# Shaping a nanobody against a Cupriavidus HPr protein

The target is an HPr family phosphocarrier protein from Cupriavidus, possibly a single domain of it, and the binder is a 116-residue nanobody.

Target sequence: MSSPHGLQGRRATRLTTTASQFECSIQLSSNDCAADAKNVSEVMRLSARAGLRLRIQASGADESVALRVICALLTD

Starting nanobody: QLQLVESGGGLVQAGGSLRLSCTASGSLGDAGWFRQGPGKEREFVAYIRSSDGRTYYADSVKGRFTISRDNAKNTLYLQMNSLKSEDTAVYYCAAEDRETKMLDVWGKGTRVTVSS

Backbone model:
């Protein structure tokens, strides 16, 4: 089970572990599907749906740093 | 446009130390370090928030690596102590570019090799 976005297995775990280091809430979305970036099951379900775009939304005290770091991981 | 140049990489024995530098052509906003080891995906290393200087570290480097900056020199540093073979990677700095929205400007990288 692979996705064009590459959010399988270890990539999903790496993303959620990294996202969990931030205080802010972080949401990933594609079309009409959304996932809490800190929840590996939700991230893997989003990855299983092939999407053309992935949006990242963060809200909280450290939102700007979180967005930059998560974006960097996703464009890898 | 903001330009970033990394330096300070090299060959070092396990347990040793290196200090990486990233010199910017202009003032730095939020900035940090990423790395990509042989055959691995890029990973987060450290980040510093410009508004208050708060630092963030990947669990794998906490206690061994320290990020800092010198605003007068537009330079970002990564002090790497107690190096291990798994720290072998190309290290990239990235910094906020106010004209591009989502991603920062990236340097070309500096190679760090840790031998046993």
């Amino acid at each position: 089970m692979s996705s064009p976005h590459g959010l399988q297995g270890r990539r999903a775990t790496r993303l959620t572990t990294t996202a969990s280091q931030f205080e802010c809430s972080i949401q990933l979305s594609s079309n009409d599907c959304a996932a809490d970036a800190k929840n590996v099951s939700e991230v893997m379900r989003l990855s299983a749906r092939a999407g053309l775009r992935l949006r990242i939304q963060a809200s909280g005290a450290d939102e700007s740093v979180a967005l930059r770091v998560i974006c960097a991981l996703l464009t890898d | 446009q903001l330009q970033l140049v990394e330096s300070g990489g090299g060959l070092v024995q396990a347990g040793g130390s290196l200090r990486l530098s990233c010199t910017a052509s202009g003032s730095l906003g939020d900035a940090g370090w990423f790395r990509q080891g042989p055959g691995k995906e890029r990973e987060f290393v450290a980040y510093i928030r410009s508004s208050d200087g708060r630092t963030y570290y990947a669990d794998s480097v906490k206690g061994r690596f320290t990020i800092s900056r010198d605003n007068a020199k537009n330079t970002l540093y990564l002090q790497m102590n107690s190096l291990k073979s798994e720290d072998t990677a190309v290290y990239y700095c990235a910094a906020e570019d106010r004209e591009t929205k989502m991603l920062d400007v990236w340097g070309k990288g500096t190679r760090v090799t840790v031998s046993s």

Residues are numbered sequentially along each chain, without an antibody numbering scheme. The site is mostly helical, with a nonpolar patch formed by target Phe22, Val65, Val69 and Ala72. Around it lie charged target residues, including Arg11, Arg14, Glu23, Asp62 and Arg68. All structures and all effects on binding are computed, not measured.

## The edge near target Glu23 and Val65

The first step puts tryptophan in place of the binder's Arg49 and alanine in place of Arg54. Due to these mutations, the predicted interaction is severely undermined. In the starting design, Arg49 hydrogen-bonds to the backbone of target Ala61 and rests against target Val65, while Arg54 forms a salt bridge with target Glu23. Alanine cannot make that bridge, but the variant has no reliable placement on the target, so the cause is uncertain.

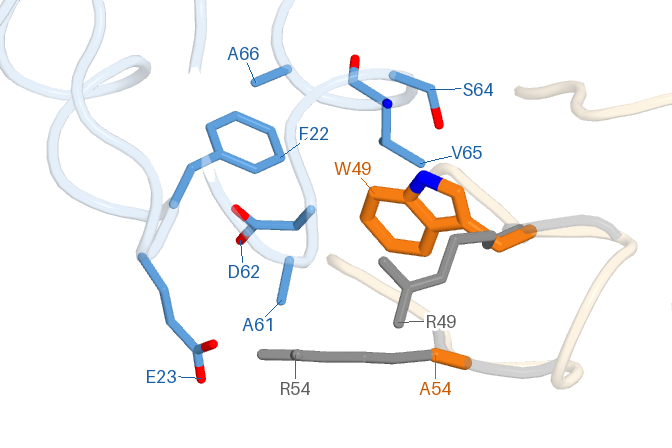
Tryptophan in place of Arg49 and alanine in place of Arg54, overlaid on the earlier pose near target Glu23, Ala61 and Val65, with old side chains gray, new ones orange and target residues blue. Dashes in these pictures mark polar contacts in a single prediction; some don't hold up in repeat predictions, and the text doesn't count them.

A variant with isoleucine in place of Arg49, tyrosine in place of Arg54 and asparagine in place of Tyr56 is also built from the starting design. It is predicted to be much the weaker binder. Besides both arginines, it gives up a ring that lies against target Phe22, Asp62 and Val65. A small, polar asparagine probably covers that surface poorly, though the new contacts cannot be established.

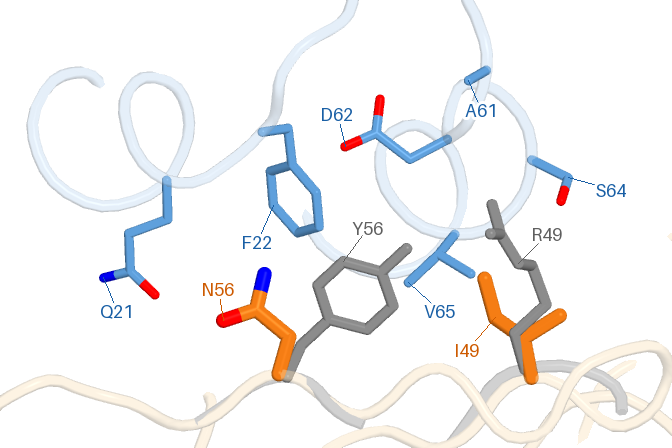
Asparagine in place of Tyr56 and isoleucine in place of Arg49, overlaid on the earlier pose near target Phe22, Asp62 and Val65.

Leucine in place of Arg49, on its own, may render the binder more potent, according to the prediction. Leucine gives up the hydrogen bond to target Ala61 but still touches target Val65, plausibly a good match between nonpolar side chains. Elsewhere, binder Phe34 reaches target Leu73, binder Leu103 meets target Arg68, and binder Asp59 gains a backbone hydrogen bond with target Gln21. Binder Tyr47 leaves target Val69, and the bridge to target Glu23 disappears, so that bridge seems dispensable. This becomes the best design so far.

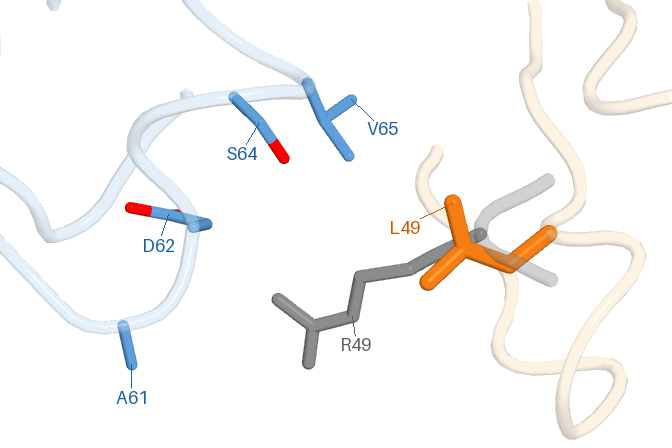
Leucine in place of Arg49, beside target Ala61 and Val65.

The next mutant has isoleucine in place of Leu49 and methionine in place of Leu103; its computed binding is greatly diminished. Position 49 still touches target Val65, and position 103 still touches target Arg68 and Ala72, so the contacts do not explain the loss. Both leucines stay.

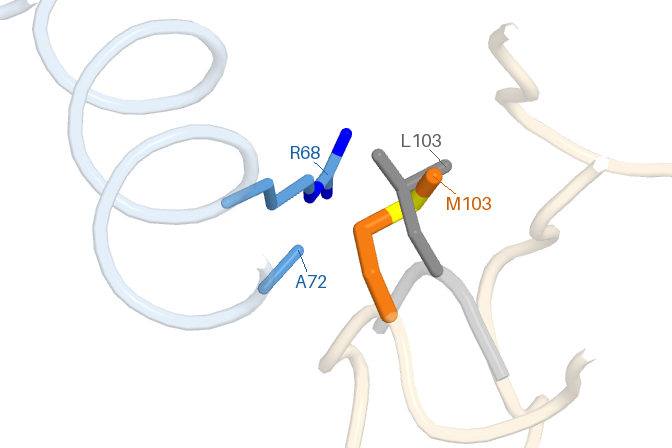
Methionine in place of Leu103, beside target Arg68 and Ala72.

## Around target Arg68

Here asparagine in place of Asp30, proline in place of Tyr56 and serine in place of Glu96 are examined. Predicted binding falls sharply, and no dependable complex emerges. Both binder acids form salt bridges with target Arg68, which neutral replacements cannot do. Proline also removes the ring lying on target Asp62 and Val65 and may distort the backbone. Any of these could contribute.

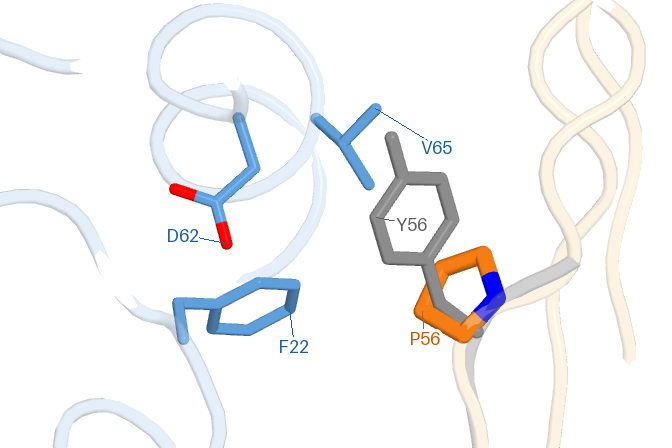
Proline in place of Tyr56, overlaid on the earlier pose near target Phe22, Asp62 and Val65.

Summed up briefly, the prediction for lysine in place of Asp30, phenylalanine in place of Tyr47 and alanine in place of Lys101 is far worse. All three original residues engage target Arg68: Asp30 by a salt bridge, Tyr47 by a hydrogen bond and Lys101 by a backbone hydrogen bond. The new arrangement is uncertain, but a positive charge at position 30 could well repel the arginine.

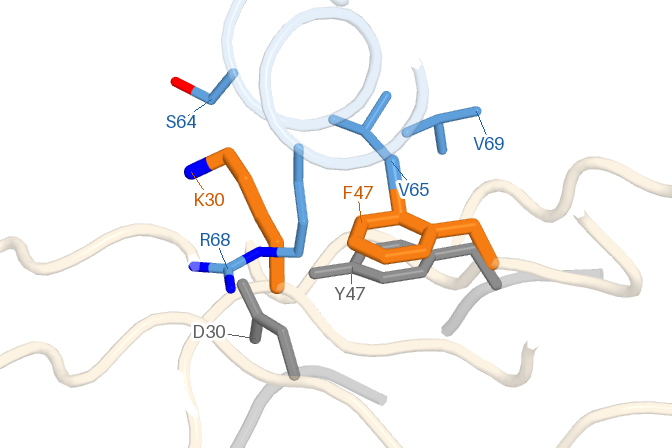
Phenylalanine in place of Tyr47 and lysine in place of Asp30, near target Val65, Arg68 and Val69.

Due to glutamine in place of Tyr47, the modelled interaction is badly weakened, leaving no trustworthy pose. The tyrosine lies against target Val65 while hydrogen-bonding to target Arg68. Glutamine can also form hydrogen bonds, so this single mutation suggests that the ring's breadth or reach matters.

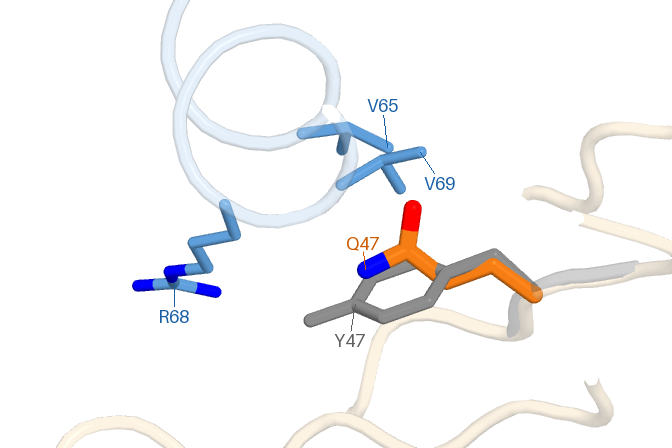
Glutamine in place of Tyr47, overlaid on the earlier pose near target Val65, Arg68 and Val69.

A variant with arginine in place of Leu49, arginine in place of Lys101 and leucine in place of Met102 is built from the best design so far. It is predicted to be the weaker binder. Arg49 recovers its hydrogen bond to target Ala61, and the bridge to target Glu23 returns. However, target Arg68 loses its bridge with binder Asp30 and its hydrogen bond with binder Tyr47. The new residues at 101 and 102 only graze that arginine, and the contact with target Cys71 is gone. Polar contacts at the edge apparently do not repay these losses.

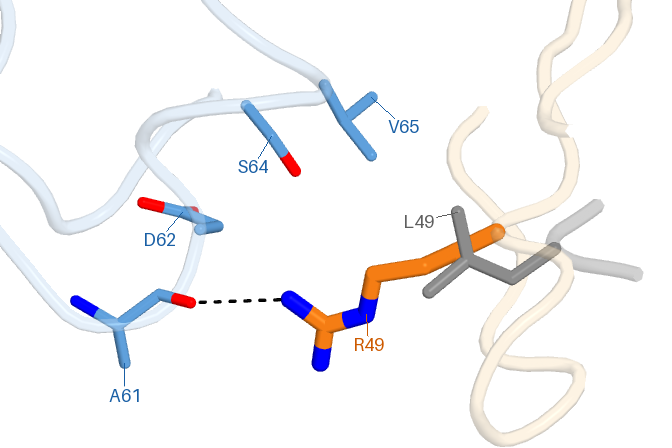
Arginine in place of Leu49, beside target Ala61 and Val65.

Arginine in place of Glu96, isoleucine in place of Lys101 and phenylalanine in place of Leu103 are expected to render the binder far less potent. The original residues all contact target Arg68, and Leu103 also touches target Ala72. Charge reversal at 96 or crowding at 103 might be responsible, but the variant cannot be positioned well enough to tell.

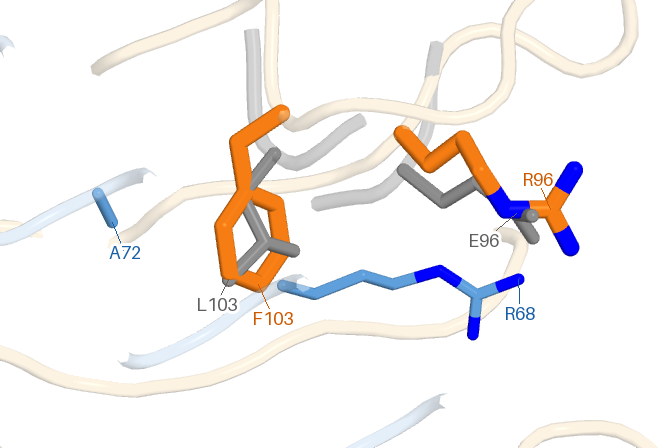
Phenylalanine in place of Leu103 and arginine in place of Glu96, near target Arg68 and Ala72.

## The nanobody's third binding loop

The next mutant has leucine in place of Gly29 and arginine in place of Lys101; its predicted binding is enhanced. Position 29 makes no lasting contact with the target before or after. Arg101 keeps the backbone hydrogen bond to target Arg68, despite bringing like charges close. Binder Tyr47 trades its hydrogen bond for packing against target Arg68 and Val69, and binder Glu96 also settles against that arginine. The benefit may therefore be indirect, and neither mutation can be credited alone. Both are carried forward.

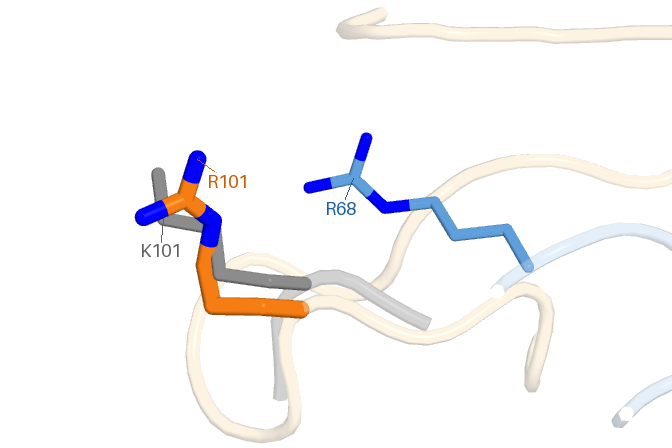
Arginine in place of Lys101, beside target Arg68.

Here glutamate in place of Met102 is examined. Computed binding is greatly diminished by it. Methionine lies along target Leu67, Arg68 and Cys71, whereas glutamate finds no stable partner. A carboxylate is costly to remove from water and may be poorly tolerated beside this largely nonpolar spot, even with an arginine nearby.

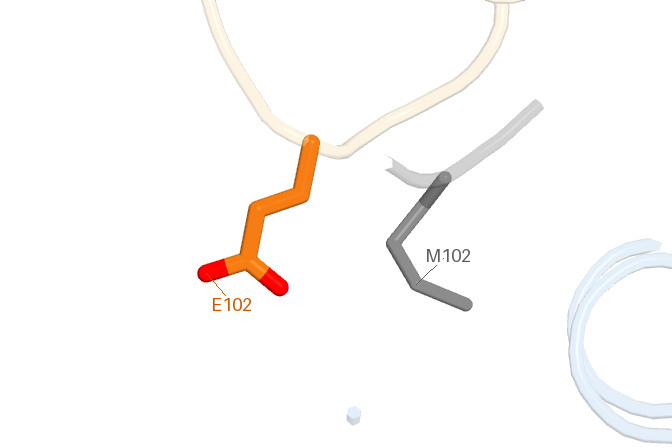
Glutamate in place of Met102, with the earlier binder overlaid on the new pose.

In a word, the prediction for methionine in place of Glu96, asparagine in place of Asp97 and leucine in place of Met102 is better. Met96 loses the salt bridge but stays against target Arg68, whose hydrocarbon stem can suit a flexible, nonpolar neighbour. Position 97 has no persistent target contact either way, and Leu102 lets go of the surface that methionine touched. Binder Arg42 shifts its packing from target Asp76 to Leu73, while binder Phe34 and Phe44 leave target Ala72 and Thr18, respectively. These contacts do not readily explain the gain or single out a mutation. All three join the best design so far.

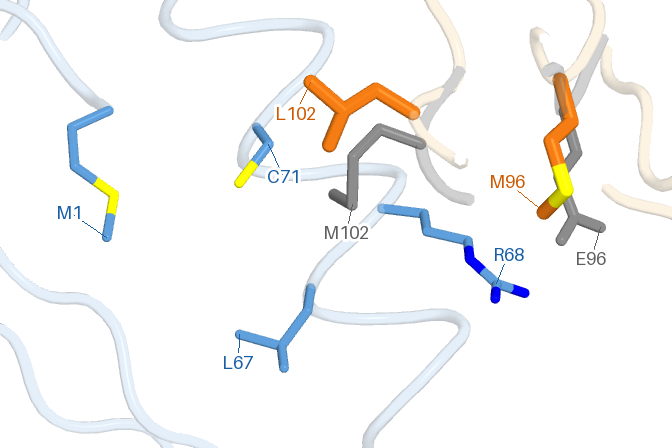
Leucine in place of Met102 and methionine in place of Glu96, near target Leu67, Arg68 and Cys71.

## Along the target helix from Val65 to Ala72

Due to proline in place of Leu49 and isoleucine in place of Tyr56, the predicted interaction is strongly undermined. Proline loses the contact with target Val65, while Ile56 keeps its own and exchanges target Asp62 for Phe22. Farther away, binder Glu41 loses its salt bridges with target Arg10 and Arg14, suggesting that the whole nanobody sits differently.

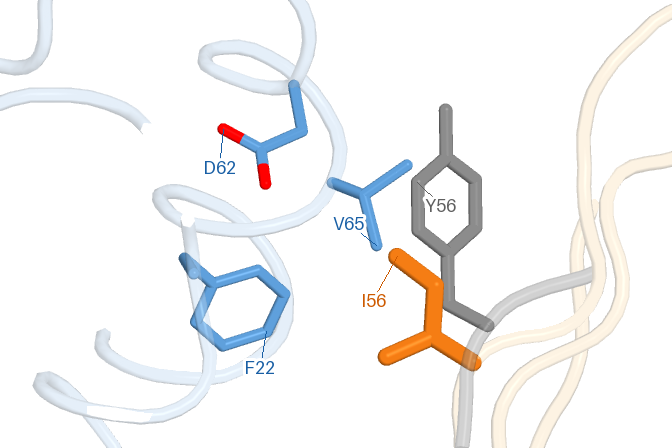
Isoleucine in place of Tyr56, near target Phe22, Asp62 and Val65.

A variant with only asparagine in place of Asp30 is built from the best design so far. It is modelled as by far the weaker binder, with no convincing placement. Asparagine has nearly the shape of aspartate but lacks its charge, which points to the salt bridge with target Arg68 as an important anchor.

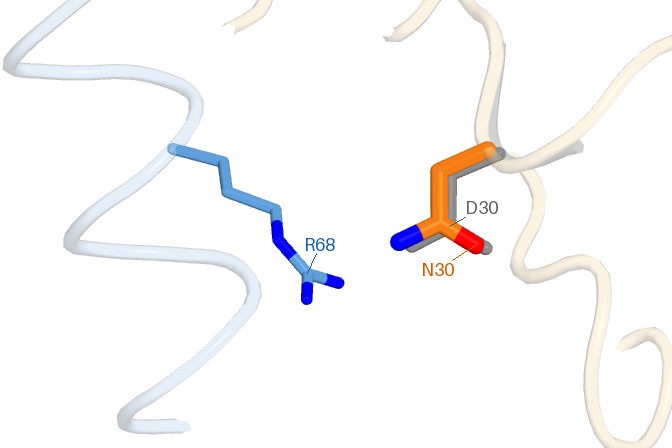
Asparagine in place of Asp30, overlaid on the earlier pose beside target Arg68.

Tryptophan in place of Asp30, aspartate in place of Arg101 and tryptophan in place of Leu103 may, by the computation, render the binder much less potent. Aspartate at 101 removes a positive charge near target Arg68, but the Asp30 bridge goes too, and a bulky ring replaces the leucine on target Ala72. The geometry is unresolved, though the new acid evidently does not offset the other changes.

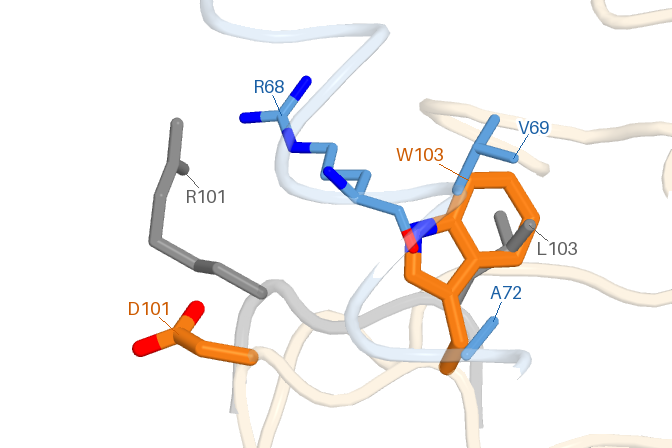
Aspartate in place of Arg101 and tryptophan in place of Leu103, overlaid on the earlier pose near target Arg68, Val69 and Ala72.

The next mutant has aspartate in place of Tyr47; its predicted binding is steeply reduced, and its position on the target is unclear. The tyrosine now spans target Val65, Arg68 and Val69. A short acid might attract the arginine, but it is probably a poor cover for the valines.

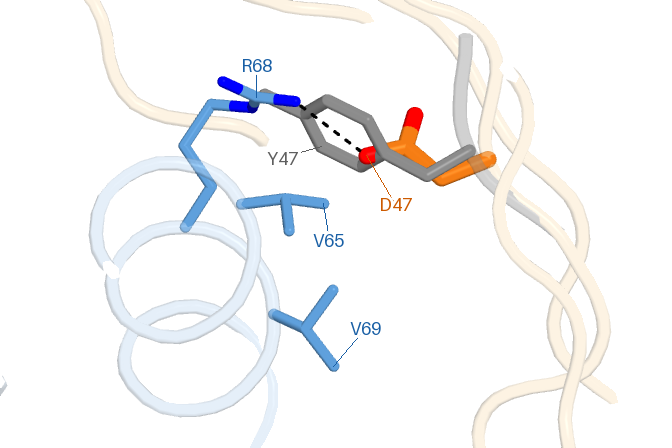
Aspartate in place of Tyr47, near target Val65, Arg68 and Val69.

Here leucine in place of Tyr47 and phenylalanine in place of Tyr56 are examined. Modelled binding is greatly diminished by them. Both still touch target Val65, but Leu47 misses target Val69 and Phe56 misses target Asp62. Although some packing is gained elsewhere, binder Glu41 loses its bridges to target Arg10, Arg11 and Arg14. Nonpolar character alone seems insufficient to replace this pair of tyrosines.

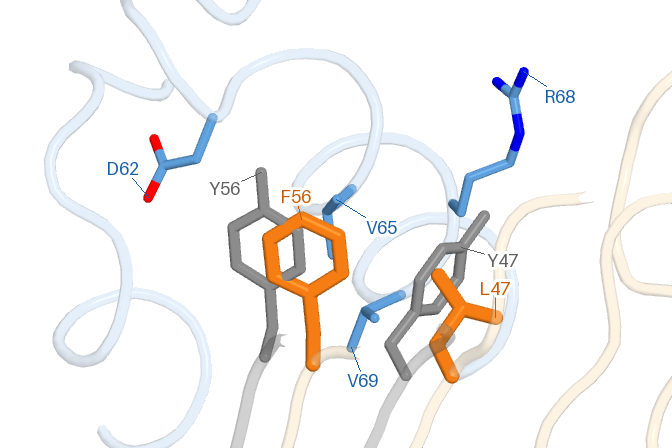
Leucine in place of Tyr47 and phenylalanine in place of Tyr56, near target Asp62, Val65, Arg68 and Val69.

## The interface as a whole

The best design overall differs from the start by Leu29, Leu49, Met96, Asn97, Arg101 and Leu102. It is predicted to bind far better, and its interface is modelled with confidence.

Final nanobody: QLQLVESGGGLVQAGGSLRLSCTASGSLLDAGWFRQGPGKEREFVAYILSSDGRTYYADSVKGRFTISRDNAKNTLYLQMNSLKSEDTAVYYCAAMNRETRLLDVWGKGTRVTVSS

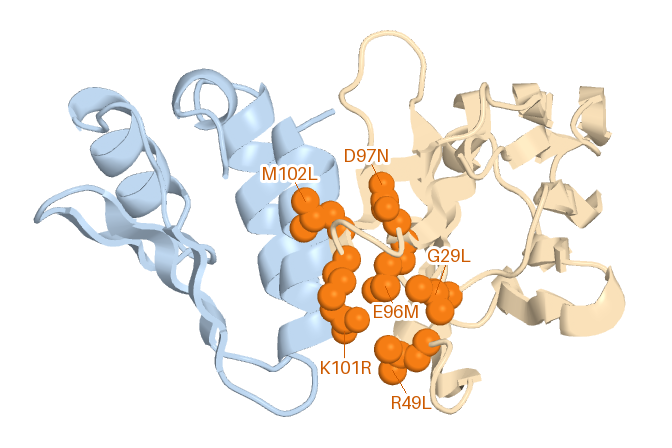
The final complex, with the target pale blue, the binder pale orange and side chains that differ from the start as orange spheres.

The predictions favor aromatic and nonpolar side chains over the target's hydrophobic patch. Binder Tyr47, Leu49 and Tyr56 gather on target Val65, binder Phe34 and Phe44 cover target Val69 and its neighbours, and binder Leu103 rests on target Ala72. Single mutations support tyrosine at 47 and leucine over arginine at 49, whereas Tyr56 and Leu103 are tested only in combinations.

They also favor well-placed acids. Binder Asp30 should keep its charge opposite target Arg68, while position 96 can meet that arginine with a neutral methionine, at least alongside Asn97 and Leu102. Binder Glu41 is never mutated, but its bridges to target Arg10, Arg11 and Arg14 look worth preserving.

The predictions disfavor removing the charge at binder position 30, replacing the ring at 47 with a smaller polar group, and putting glutamate at 102. Prolines at 49 or 56 and aromatic rings at 103 occur only in combinations predicted to bind much more weakly, so they too call for caution.